Antibody changes at an aspartate site on a Klebsiella LysR regulator

An aspartate near the end of a helix, flanked by hydrophobic side chains, was the distinctive feature of this site on a LysR family transcriptional regulator from Klebsiella pneumoniae. The binder was an antibody Fv. All structures and outcomes described here were predicted by a model, and none was measured.

Target sequence: MQMNLFENIKIFIEIVDAGSFAQAAENLQIHRPAVTKALQQLEQESGVRLLQRTTRRLYLTPEGEEFLSSQQTVALPGRRTAGVVRAGPADPRSAAR

Starting design: VH: EVQLVESGGGLVQPGGSLRLSCAASGFIFHTFTMSWVRQAPGKGPEWVANIGKDPSDIHYVDSVKGRFTISRDNAKNSLYLQMNSLRAEDTAVYYCARDYLYVNVNRYWGQGTLVTVSS VL: DIQMTQSPSSLSASVGDRVTVTCRASEFISNSLNWYQQKPGKAPKVLIYAASNLQSGVPSRFSGSGSGTDFTLTISSLQPEDFATYYCQQGYTNVYTFGQGTKLEIK

Folding the sequences together gives this model.
Amino acid sequence: MQMNLFENIKIFIEIVDAGSFAQAAENLQIHRPAVTKALQQLEQESGVRLLQRTTRRLYLTPEGEEFLSSQQTVALPGRRTAGVVRAGPADPRSAAR
Amino acid sequence: EVQLVESGGGLVQPGGSLRLSCAASGFIFHTFTMSWVRQAPGKGPEWVANIGKDPSDIHYVDSVKGRFTISRDNAKNSLYLQMNSLRAEDTAVYYCARDYLYVNVNRYWGQGTLVTVSS
Amino acid sequence: DIQMTQSPSSLSASVGDRVTVTCRASEFISNSLNWYQQKPGKAPKVLIYAASNLQSGVPSRFSGSGSGTDFTLTISSLQPEDFATYYCQQGYTNVYTFGQGTKLEIK
């Protein structure tokens, strides 16, 4: 029953980075339904929508923007090797998620 | 799919100016650090400048400071490089590039636009 | 300024060979070292980021190792499409620097 929260966050970051669910699935070498399920689980756990699609565009919701900003400071090891040099004015403790 | 398309290159005399543009699509533009990287004929790439999510997060290679200005327009999904006081050594193909989220590496590149600075 | 020095500058090899390319940073860069492949007339393409992480779609014959100042790119069994120029790049600072390149040619 326990969700792999860390893995779901990693998948969410790749959806944003790759620009689509299909491309994220291809990049992560997992099936498209697994990508969709990971996002749904993350949204269910947080109680908010993080992403929205309209026409052919992918958007971050306001909550998604805030959530993504908090991941920059949570030190995802493989993605944060030069972390602070890339971080803007984001403060880990003020980004309440 | 992520796409980056540069434009604005051309032939210009030393001391002249040129403005490069990069049209971005297929990703949430405002979230990413964007870079300009140039490559002179027969040479390796040279990173020129980047601009982060925060508009004040801007860095330049020393050789272009005071002459080049990187900027972005998030409403238009566009990145720009204003190049002033051009020199022969600025001759290169100029690439628009987008980093990974949170990592200083150029994940996606455009096809480049050629800038030639010659009398 | 962090200087990146690659060796060798060029290398001749045959299909099926194991090839290594090295990159040395002038100062400590942790694991903030990236590898790119470039073919004539094309933009560079990232192969490996953060020393050892393979970019999506890159064949598993490519691997990276190292940390600190000394880094290695390895191609375990060369294929015809691997003949290209390879660049390392440090991302430890906000001012990126590239190595001068290693040209891999068919023998």

Numbering is sequential along each chain and follows no antibody scheme. Binder residues are marked heavy or light, and all others are the target's.

At the start, the aspartate, Asp17, formed salt bridges with heavy Arg98 and heavy Arg107 and also met heavy Phe32 and heavy Leu101. Heavy Ile28 lay against the strand from Leu58 to Leu60, heavy His30 and heavy Lys53 engaged Glu65, and heavy Tyr102 rested on Leu68, Gln71 and Gln72. Each trial was made from, and compared with, the best design so far, called the reference.

Trial 1. There was reason to expect that heavy T31I with light V95T made binding stronger. In CDR-H1, heavy Thr31 had only grazed Leu60, Glu65 and Leu68, whereas isoleucine packed against Leu60. Light position 95, in CDR-L3, had no lasting contact in either form. A nonpolar side chain plausibly suited the leucines, although neither change was tested alone. Both were carried forward.

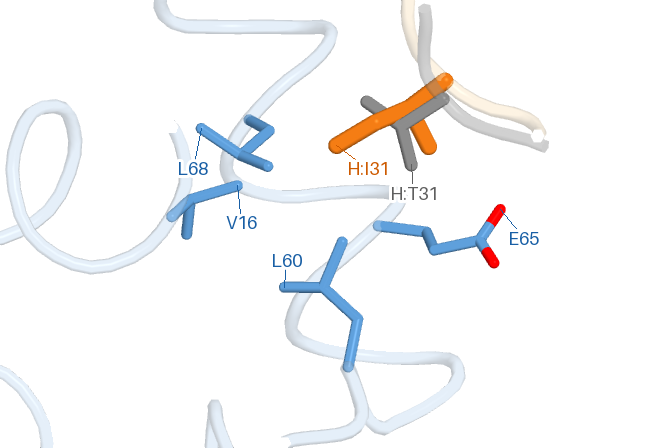
Heavy T31I near Val16, Leu60, Glu65 and Leu68, with the old side chain gray, the new one orange and target residues blue, as in all close-ups. Each close-up shows one of several predicted models, with close polar atoms joined by dashes; the text counts only contacts that most of the models share.

Trial 2. Relative to the reference, heavy Y102G with heavy R107Y was predicted to bind worse. In CDR-H3, glycine gave up the tyrosine's packing on Leu68, Gln72 and Leu76 and its hydrogen bond to the Leu68 backbone, making a backbone bond to Arg80 instead. Heavy Tyr107 could not replace the arginine's salt bridges to Glu14 and Asp17. The pose shifted, and new contacts from heavy Tyr100 and heavy Leu101 apparently did not compensate. The pair was dropped.

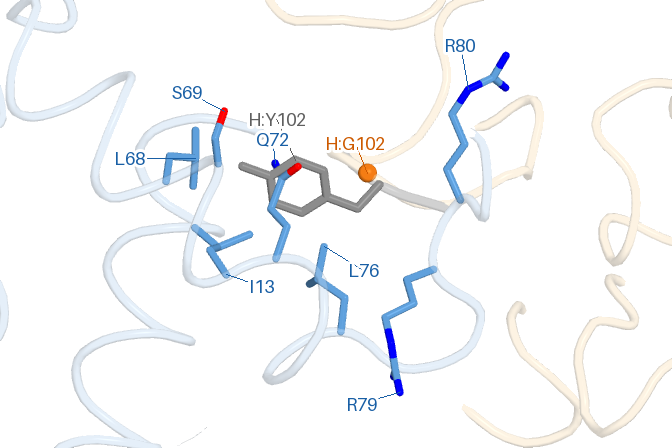
Heavy Y102G with Leu68, Gln72, Leu76 and Arg80.

Trial 3. Heavy D57N matched the reference in predicted binding, near enough. This CDR-H2 aspartate had only brushed Arg86, and asparagine made no steady contact, so the charge seemed to contribute little. The reference stood.

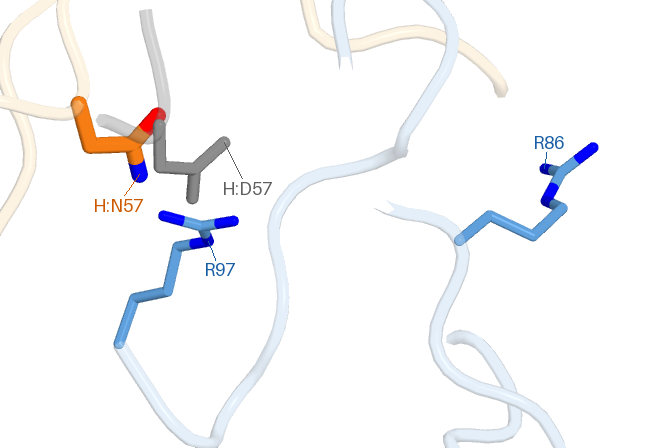
Heavy D57N with Arg86 and Arg97.

Trial 4. The computed outcome for heavy R98Q was strongly negative for binding. This CDR-H3 arginine had packed against Asp17, paired with its carboxylate and hydrogen-bonded to its backbone. With glutamine, the model could not place the antibody reliably. A shorter, neutral side chain cannot form that salt bridge, which suggested that the arginine was an anchor. It was retained.

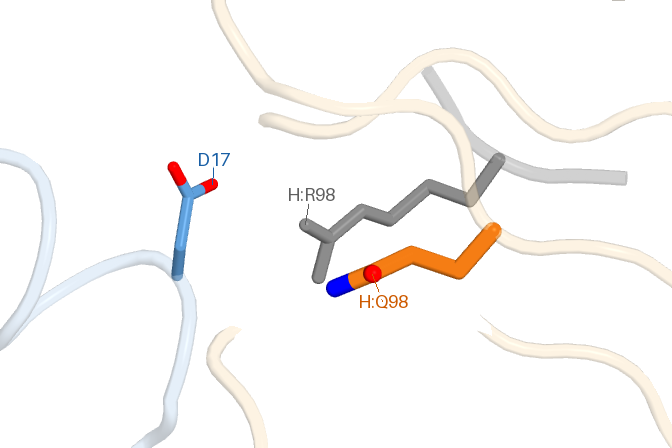
Heavy R98Q beside Asp17.

Trial 5. Heavy Y108D was expected to weaken binding. The tyrosine, at the end of CDR-H3, had made only glancing contact with Asp17 and Ala18, and aspartate made none that persisted. The pose moved: heavy Tyr102 reached Ile13, but heavy Arg98 lost its salt bridge to Asp17, and both it and heavy Arg107 lost their packing there. An added negative charge may have repelled Asp17 or distracted the arginines. The change was set aside.

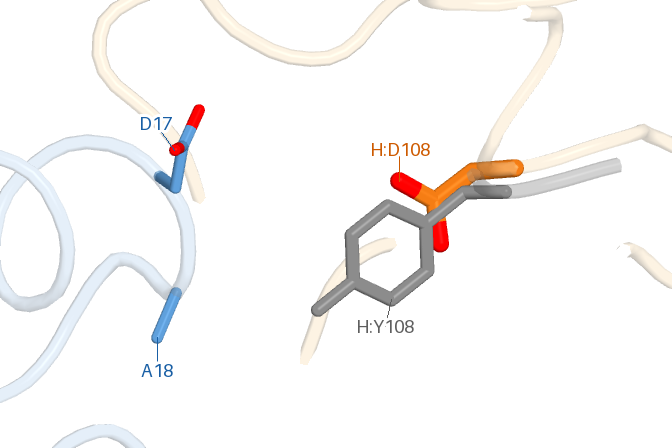
Heavy Y108D near Asp17 and Ala18.

Trial 6. Heavy L101F with heavy R107N was predicted to bind far worse than the reference. Heavy Leu101 had packed on Ile13 and Leu68 while its backbone bonded to Asp17; phenylalanine kept only Leu68. Heavy Asn107 offered Asp17 a hydrogen bond in place of the salt bridges to Glu14 and Asp17. In the shifted pose, heavy Tyr100 settled against Asp17, but heavy Tyr102 lost Leu68. The ring may have fitted the leucine's space poorly, though the two effects could not be separated. Neither change was kept.

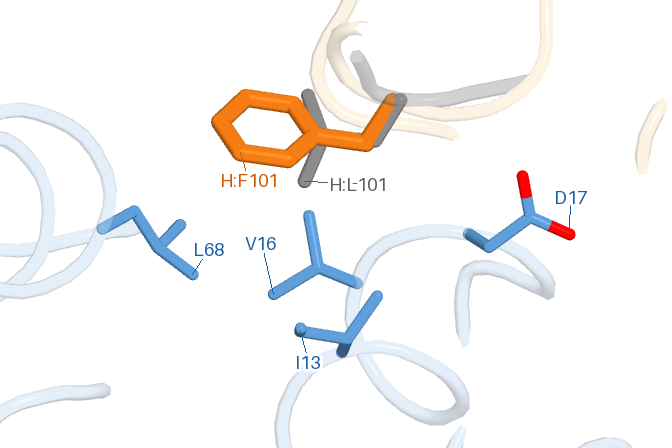
Heavy L101F among Ile13, Val16, Asp17 and Leu68.

Trial 7. In the predictions, heavy F32W with heavy N104I fell far short of the reference. Heavy Phe32, in CDR-H1, had rested on Val16 and Asp17, while heavy Asn104, in CDR-H3, had scarcely reached Arg80. The variant had no dependable pose. Crowding by the larger tryptophan was one possible cause, and an altered CDR-H3 shape was another. The reference stood.

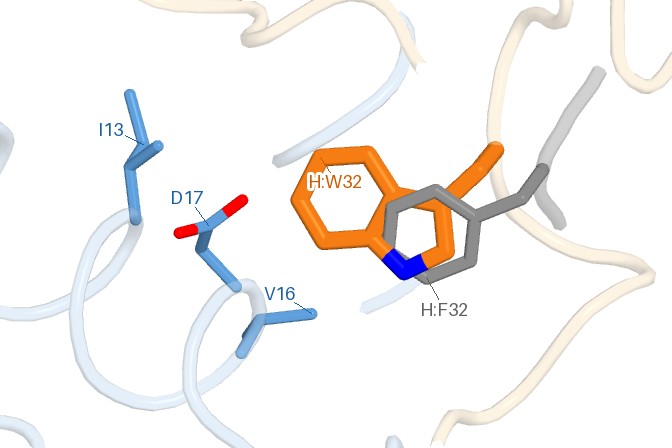
Heavy F32W beside Ile13, Val16 and Asp17.

Trial 8. For heavy I31V with heavy Y102F, the computed outcome was positive for binding. Heavy Val31 packed on Leu68 where isoleucine had met Leu60. Heavy Phe102 lost the hydrogen bond to the Leu68 backbone and the contact with Leu76, but kept Leu68 and Gln72 and added Ile13 and Gln71. Heavy Leu101 also gained Val16 and Asp17 as packing partners, and heavy Lys53 bonded to Ser69. Closer nonpolar packing seemed to outweigh the lost bond, with the credit belonging to the pair. This became the reference.

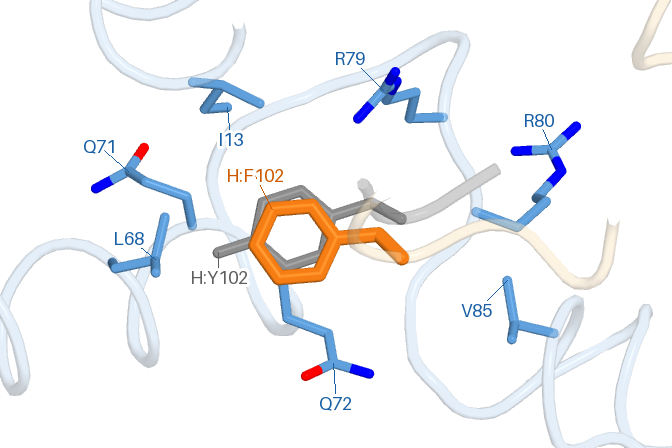
Heavy Y102F with Ile13, Leu68, Gln71 and Gln72.

Trial 9. There was reason to expect that heavy V103R with heavy N104P left binding about where it was. In CDR-H3, arginine exchanged the valine's packing on Arg79 for a faint touch on Leu76 and Pro77, and proline removed a hydrogen bond to Arg86. The pose shifted, and heavy Lys53 lost its salt bridge to Glu65. The contacts did not explain why these losses cost so little. The pair was not adopted.

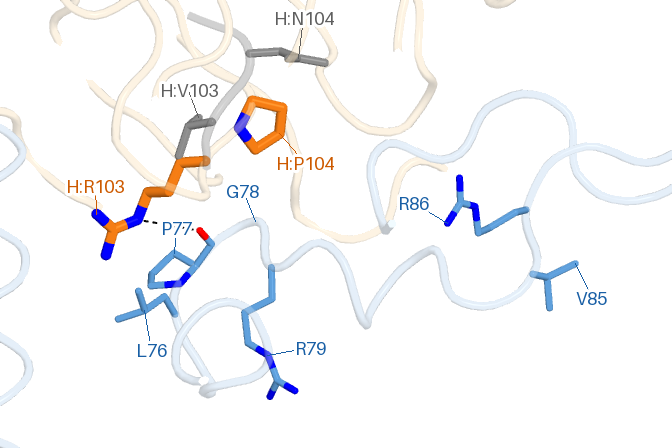
Heavy V103R and heavy N104P near Leu76, Pro77, Arg79 and Arg86.

Trial 10. Relative to the reference, heavy I28G with heavy K53L was expected to bind much worse. Heavy Ile28, in CDR-H1, had covered Leu58, Tyr59 and Leu60, and heavy Lys53, in CDR-H2, had bonded to Glu65 and Ser69. No credible pose emerged for the variant. Glycine has no side chain to cover the strand, and leucine cannot pair with an acid, so either loss or both could have been responsible. Both original residues stayed.

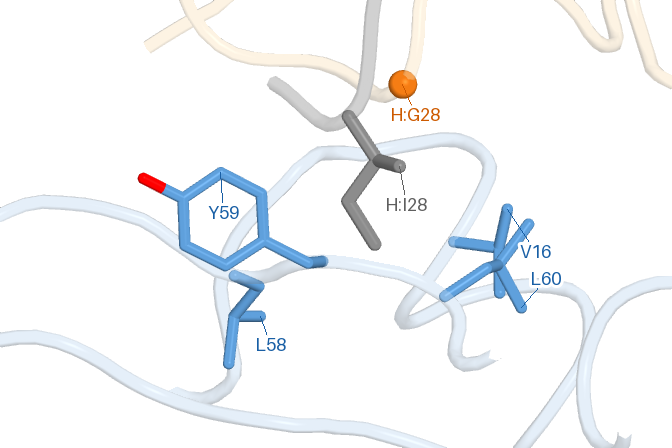
Heavy I28G against Val16, Leu58, Tyr59 and Leu60.

Trial 11. Heavy R107G roughly equalled the reference in predicted binding. The salt bridges to Glu14 and Asp17 disappeared, the pose shifted, and light Ser56 lost its hydrogen bond to Asn27. Despite its contacts, this arginine therefore appeared dispensable here, unlike heavy Arg98. That pointed toward heavy positions 102 and 101 as the causes in trials 2 and 6, although those trials used other replacements and an earlier reference. The change was not kept.

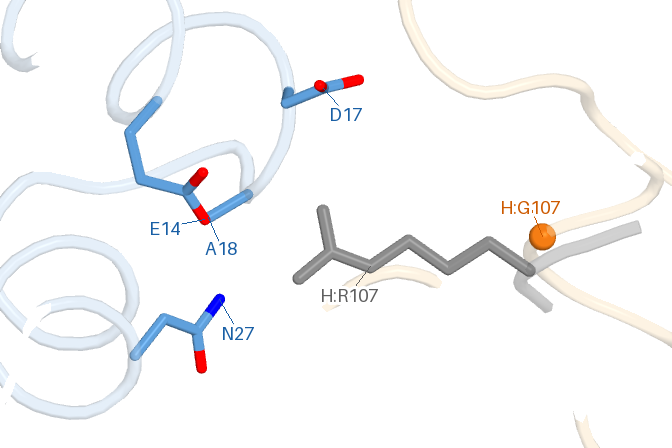
Heavy R107G with Glu14, Asp17, Ala18 and Asn27.

Trial 12. The computed outcome for heavy F27M was essentially flat. This CDR-H1 phenylalanine had only skimmed Gly19, and methionine held no stable contact, so there was probably little to lose. The reference stood.

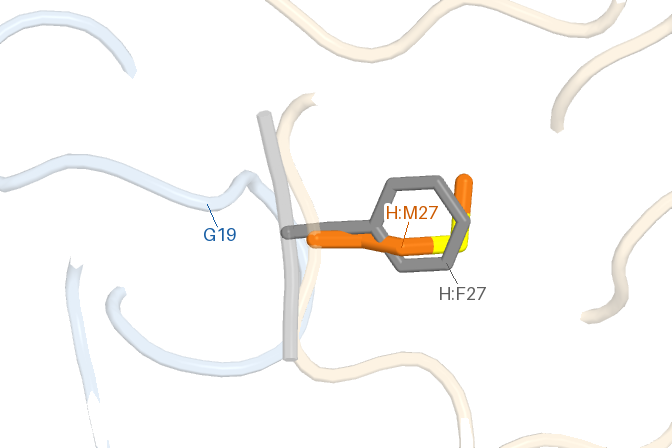
Heavy F27M near Gly19.

Trial 13. Heavy L101D was expected to make binding far weaker. The leucine had nestled among Ile13, Val16, Asp17 and Leu68, with backbone hydrogen bonds to Asp17 and Arg79. The aspartate variant could not be positioned with confidence. A carboxylate would be costly to bury on this nonpolar patch, especially beside another acid. Together with trial 6, this suggested a need for both hydrophobicity and a leucine-like shape. Leucine stayed.

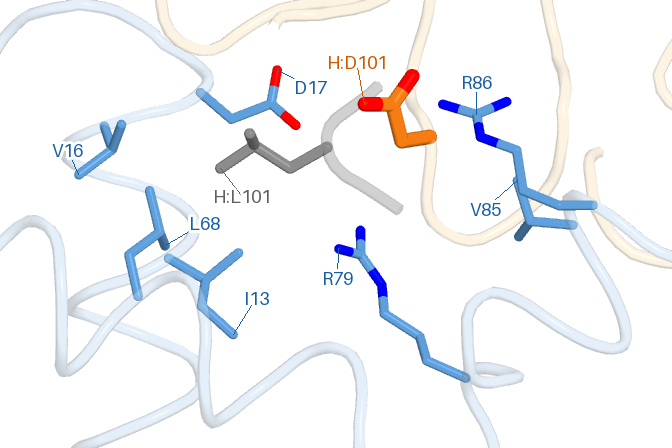
Heavy L101D laid onto the reference pose, with Ile13, Val16, Asp17 and Leu68.

Trial 14. Light Y92Q was predicted to bind about as well as the reference. In CDR-L3, a marginal contact with Val84 gave way to an equally marginal one with Thr81. Neither side chain appeared to support the interface, and the change was left out.

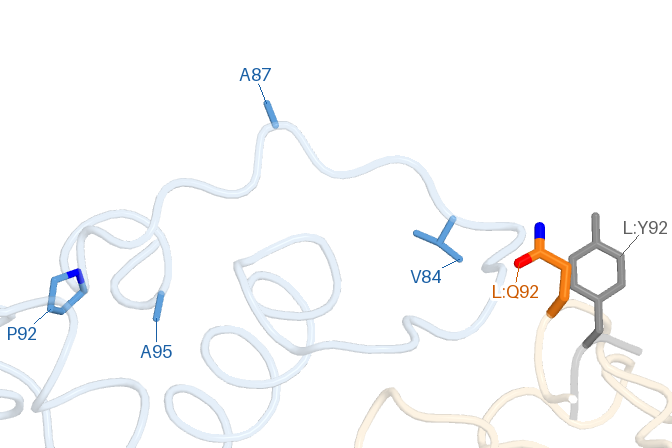
Light Y92Q near Val84 and Ala87.

Trial 15. Heavy H30K with heavy F32V underperformed the reference in the predictions. Heavy His30, in CDR-H1, had packed on Glu65 and hydrogen-bonded to it. Lysine formed a salt bridge there, but heavy Lys53 lost its own as the pose moved, so the ion pair merely changed hands. Heavy Val32 lost the ring's contacts with Val16 and Asp17, while heavy Val31 picked up Leu60. The missing aromatic packing was a plausible but unisolated cause. Both changes were dropped.

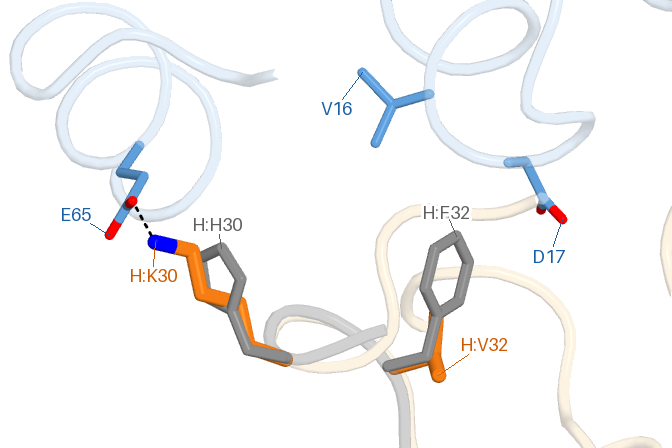
Heavy H30K and heavy F32V with Val16, Asp17 and Glu65.

Trial 16. For light S32G with light S56T, the computed effect on binding was neutral. Light Gly32, in CDR-L1, just reached Val84, where serine had no regular partner. Light Thr56, in CDR-L2, kept the serine's packing on Asn27 but lost the hydrogen bond, which seemed to matter little. The reference stood.

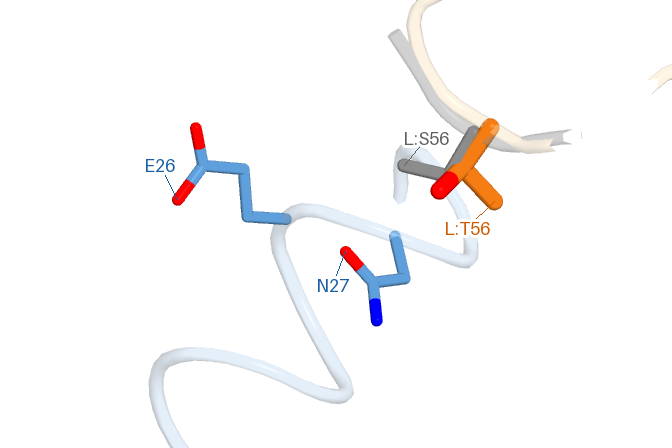
Light S56T beside Glu26 and Asn27.

Trial 17. There was reason to expect weaker binding from heavy Y100H with light N94E. In CDR-H3, histidine hydrogen-bonded to Asp17, which the tyrosine had only brushed. Light position 94, in CDR-L3, traded a slight contact with Arg86 for one with Arg80. The pose shifted, breaking the heavy Lys53 salt bridge to Glu65 and the light Ser56 bond to Asn27. Both losses had been tolerated in other trials, so they did not fully explain the result. Neither change was kept.

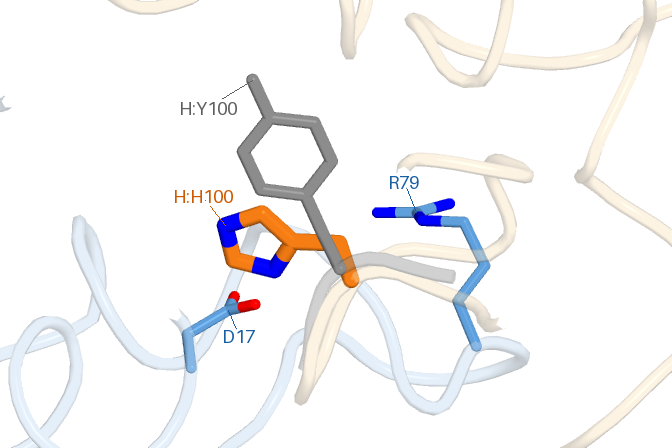
Heavy Y100H with Asp17 and Arg79.

Trial 18. Relative to the reference, heavy Y100R was predicted to bind better. The arginine only grazed Asp17, the tyrosine's faint contact with Arg79 was gone, and light Ser56 lost its hydrogen bond to Asn27. Direct contacts thus did not account for the gain. Longer-range attraction to the acidic patch was a possibility, and one that a mostly neutral histidine would have lacked. The change was carried forward.

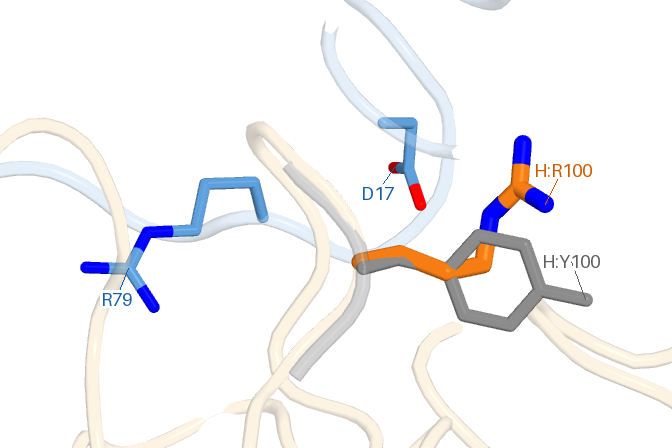
Heavy Y100R with Asp17 and Arg79.

The design from trial 18 was the best overall, with a confidently modelled interface and far better predicted binding than the start. Its net changes were heavy T31V, Y100R and Y102F, and light V95T.

Final design: VH: EVQLVESGGGLVQPGGSLRLSCAASGFIFHVFTMSWVRQAPGKGPEWVANIGKDPSDIHYVDSVKGRFTISRDNAKNSLYLQMNSLRAEDTAVYYCARDRLFVNVNRYWGQGTLVTVSS VL: DIQMTQSPSSLSASVGDRVTVTCRASEFISNSLNWYQQKPGKAPKVLIYAASNLQSGVPSRFSGSGSGTDFTLTISSLQPEDFATYYCQQGYTNTYTFGQGTKLEIK

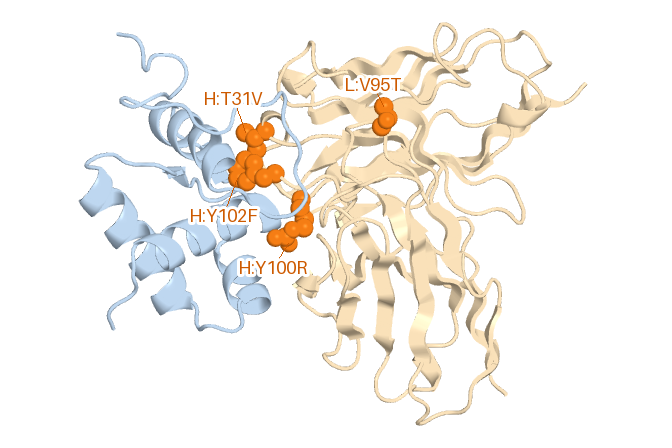
The final complex, with the target pale blue, the binder pale orange and the side chains that differ from the start as orange spheres.

The predictions favored a heavy-chain interface built around Asp17 and the nonpolar patch of Ile13, Val16 and Leu68. The clearest requirements were arginine at heavy 98 to pair with Asp17 and a leucine-like side chain at heavy 101 to fill the patch. Arginine at heavy 100 helped without forming a salt bridge. Paired changes gave less certain support for phenylalanine at heavy 32 and 102, a small nonpolar residue at heavy 31, isoleucine at heavy 28 against the strand, and histidine at heavy 30 and lysine at heavy 53 facing Glu65. Heavy 27, 57, 103, 104 and 107 and light 32, 56 and 92 each tolerated a change.

The predictions argued against placing acids near Asp17, neutralizing heavy 98 and, more tentatively, resizing heavy 32 or 101 or stripping the side chains from heavy 28 or 102. They favored close nonpolar packing, with positive charge near the aspartate, over adding polar contacts for their own sake.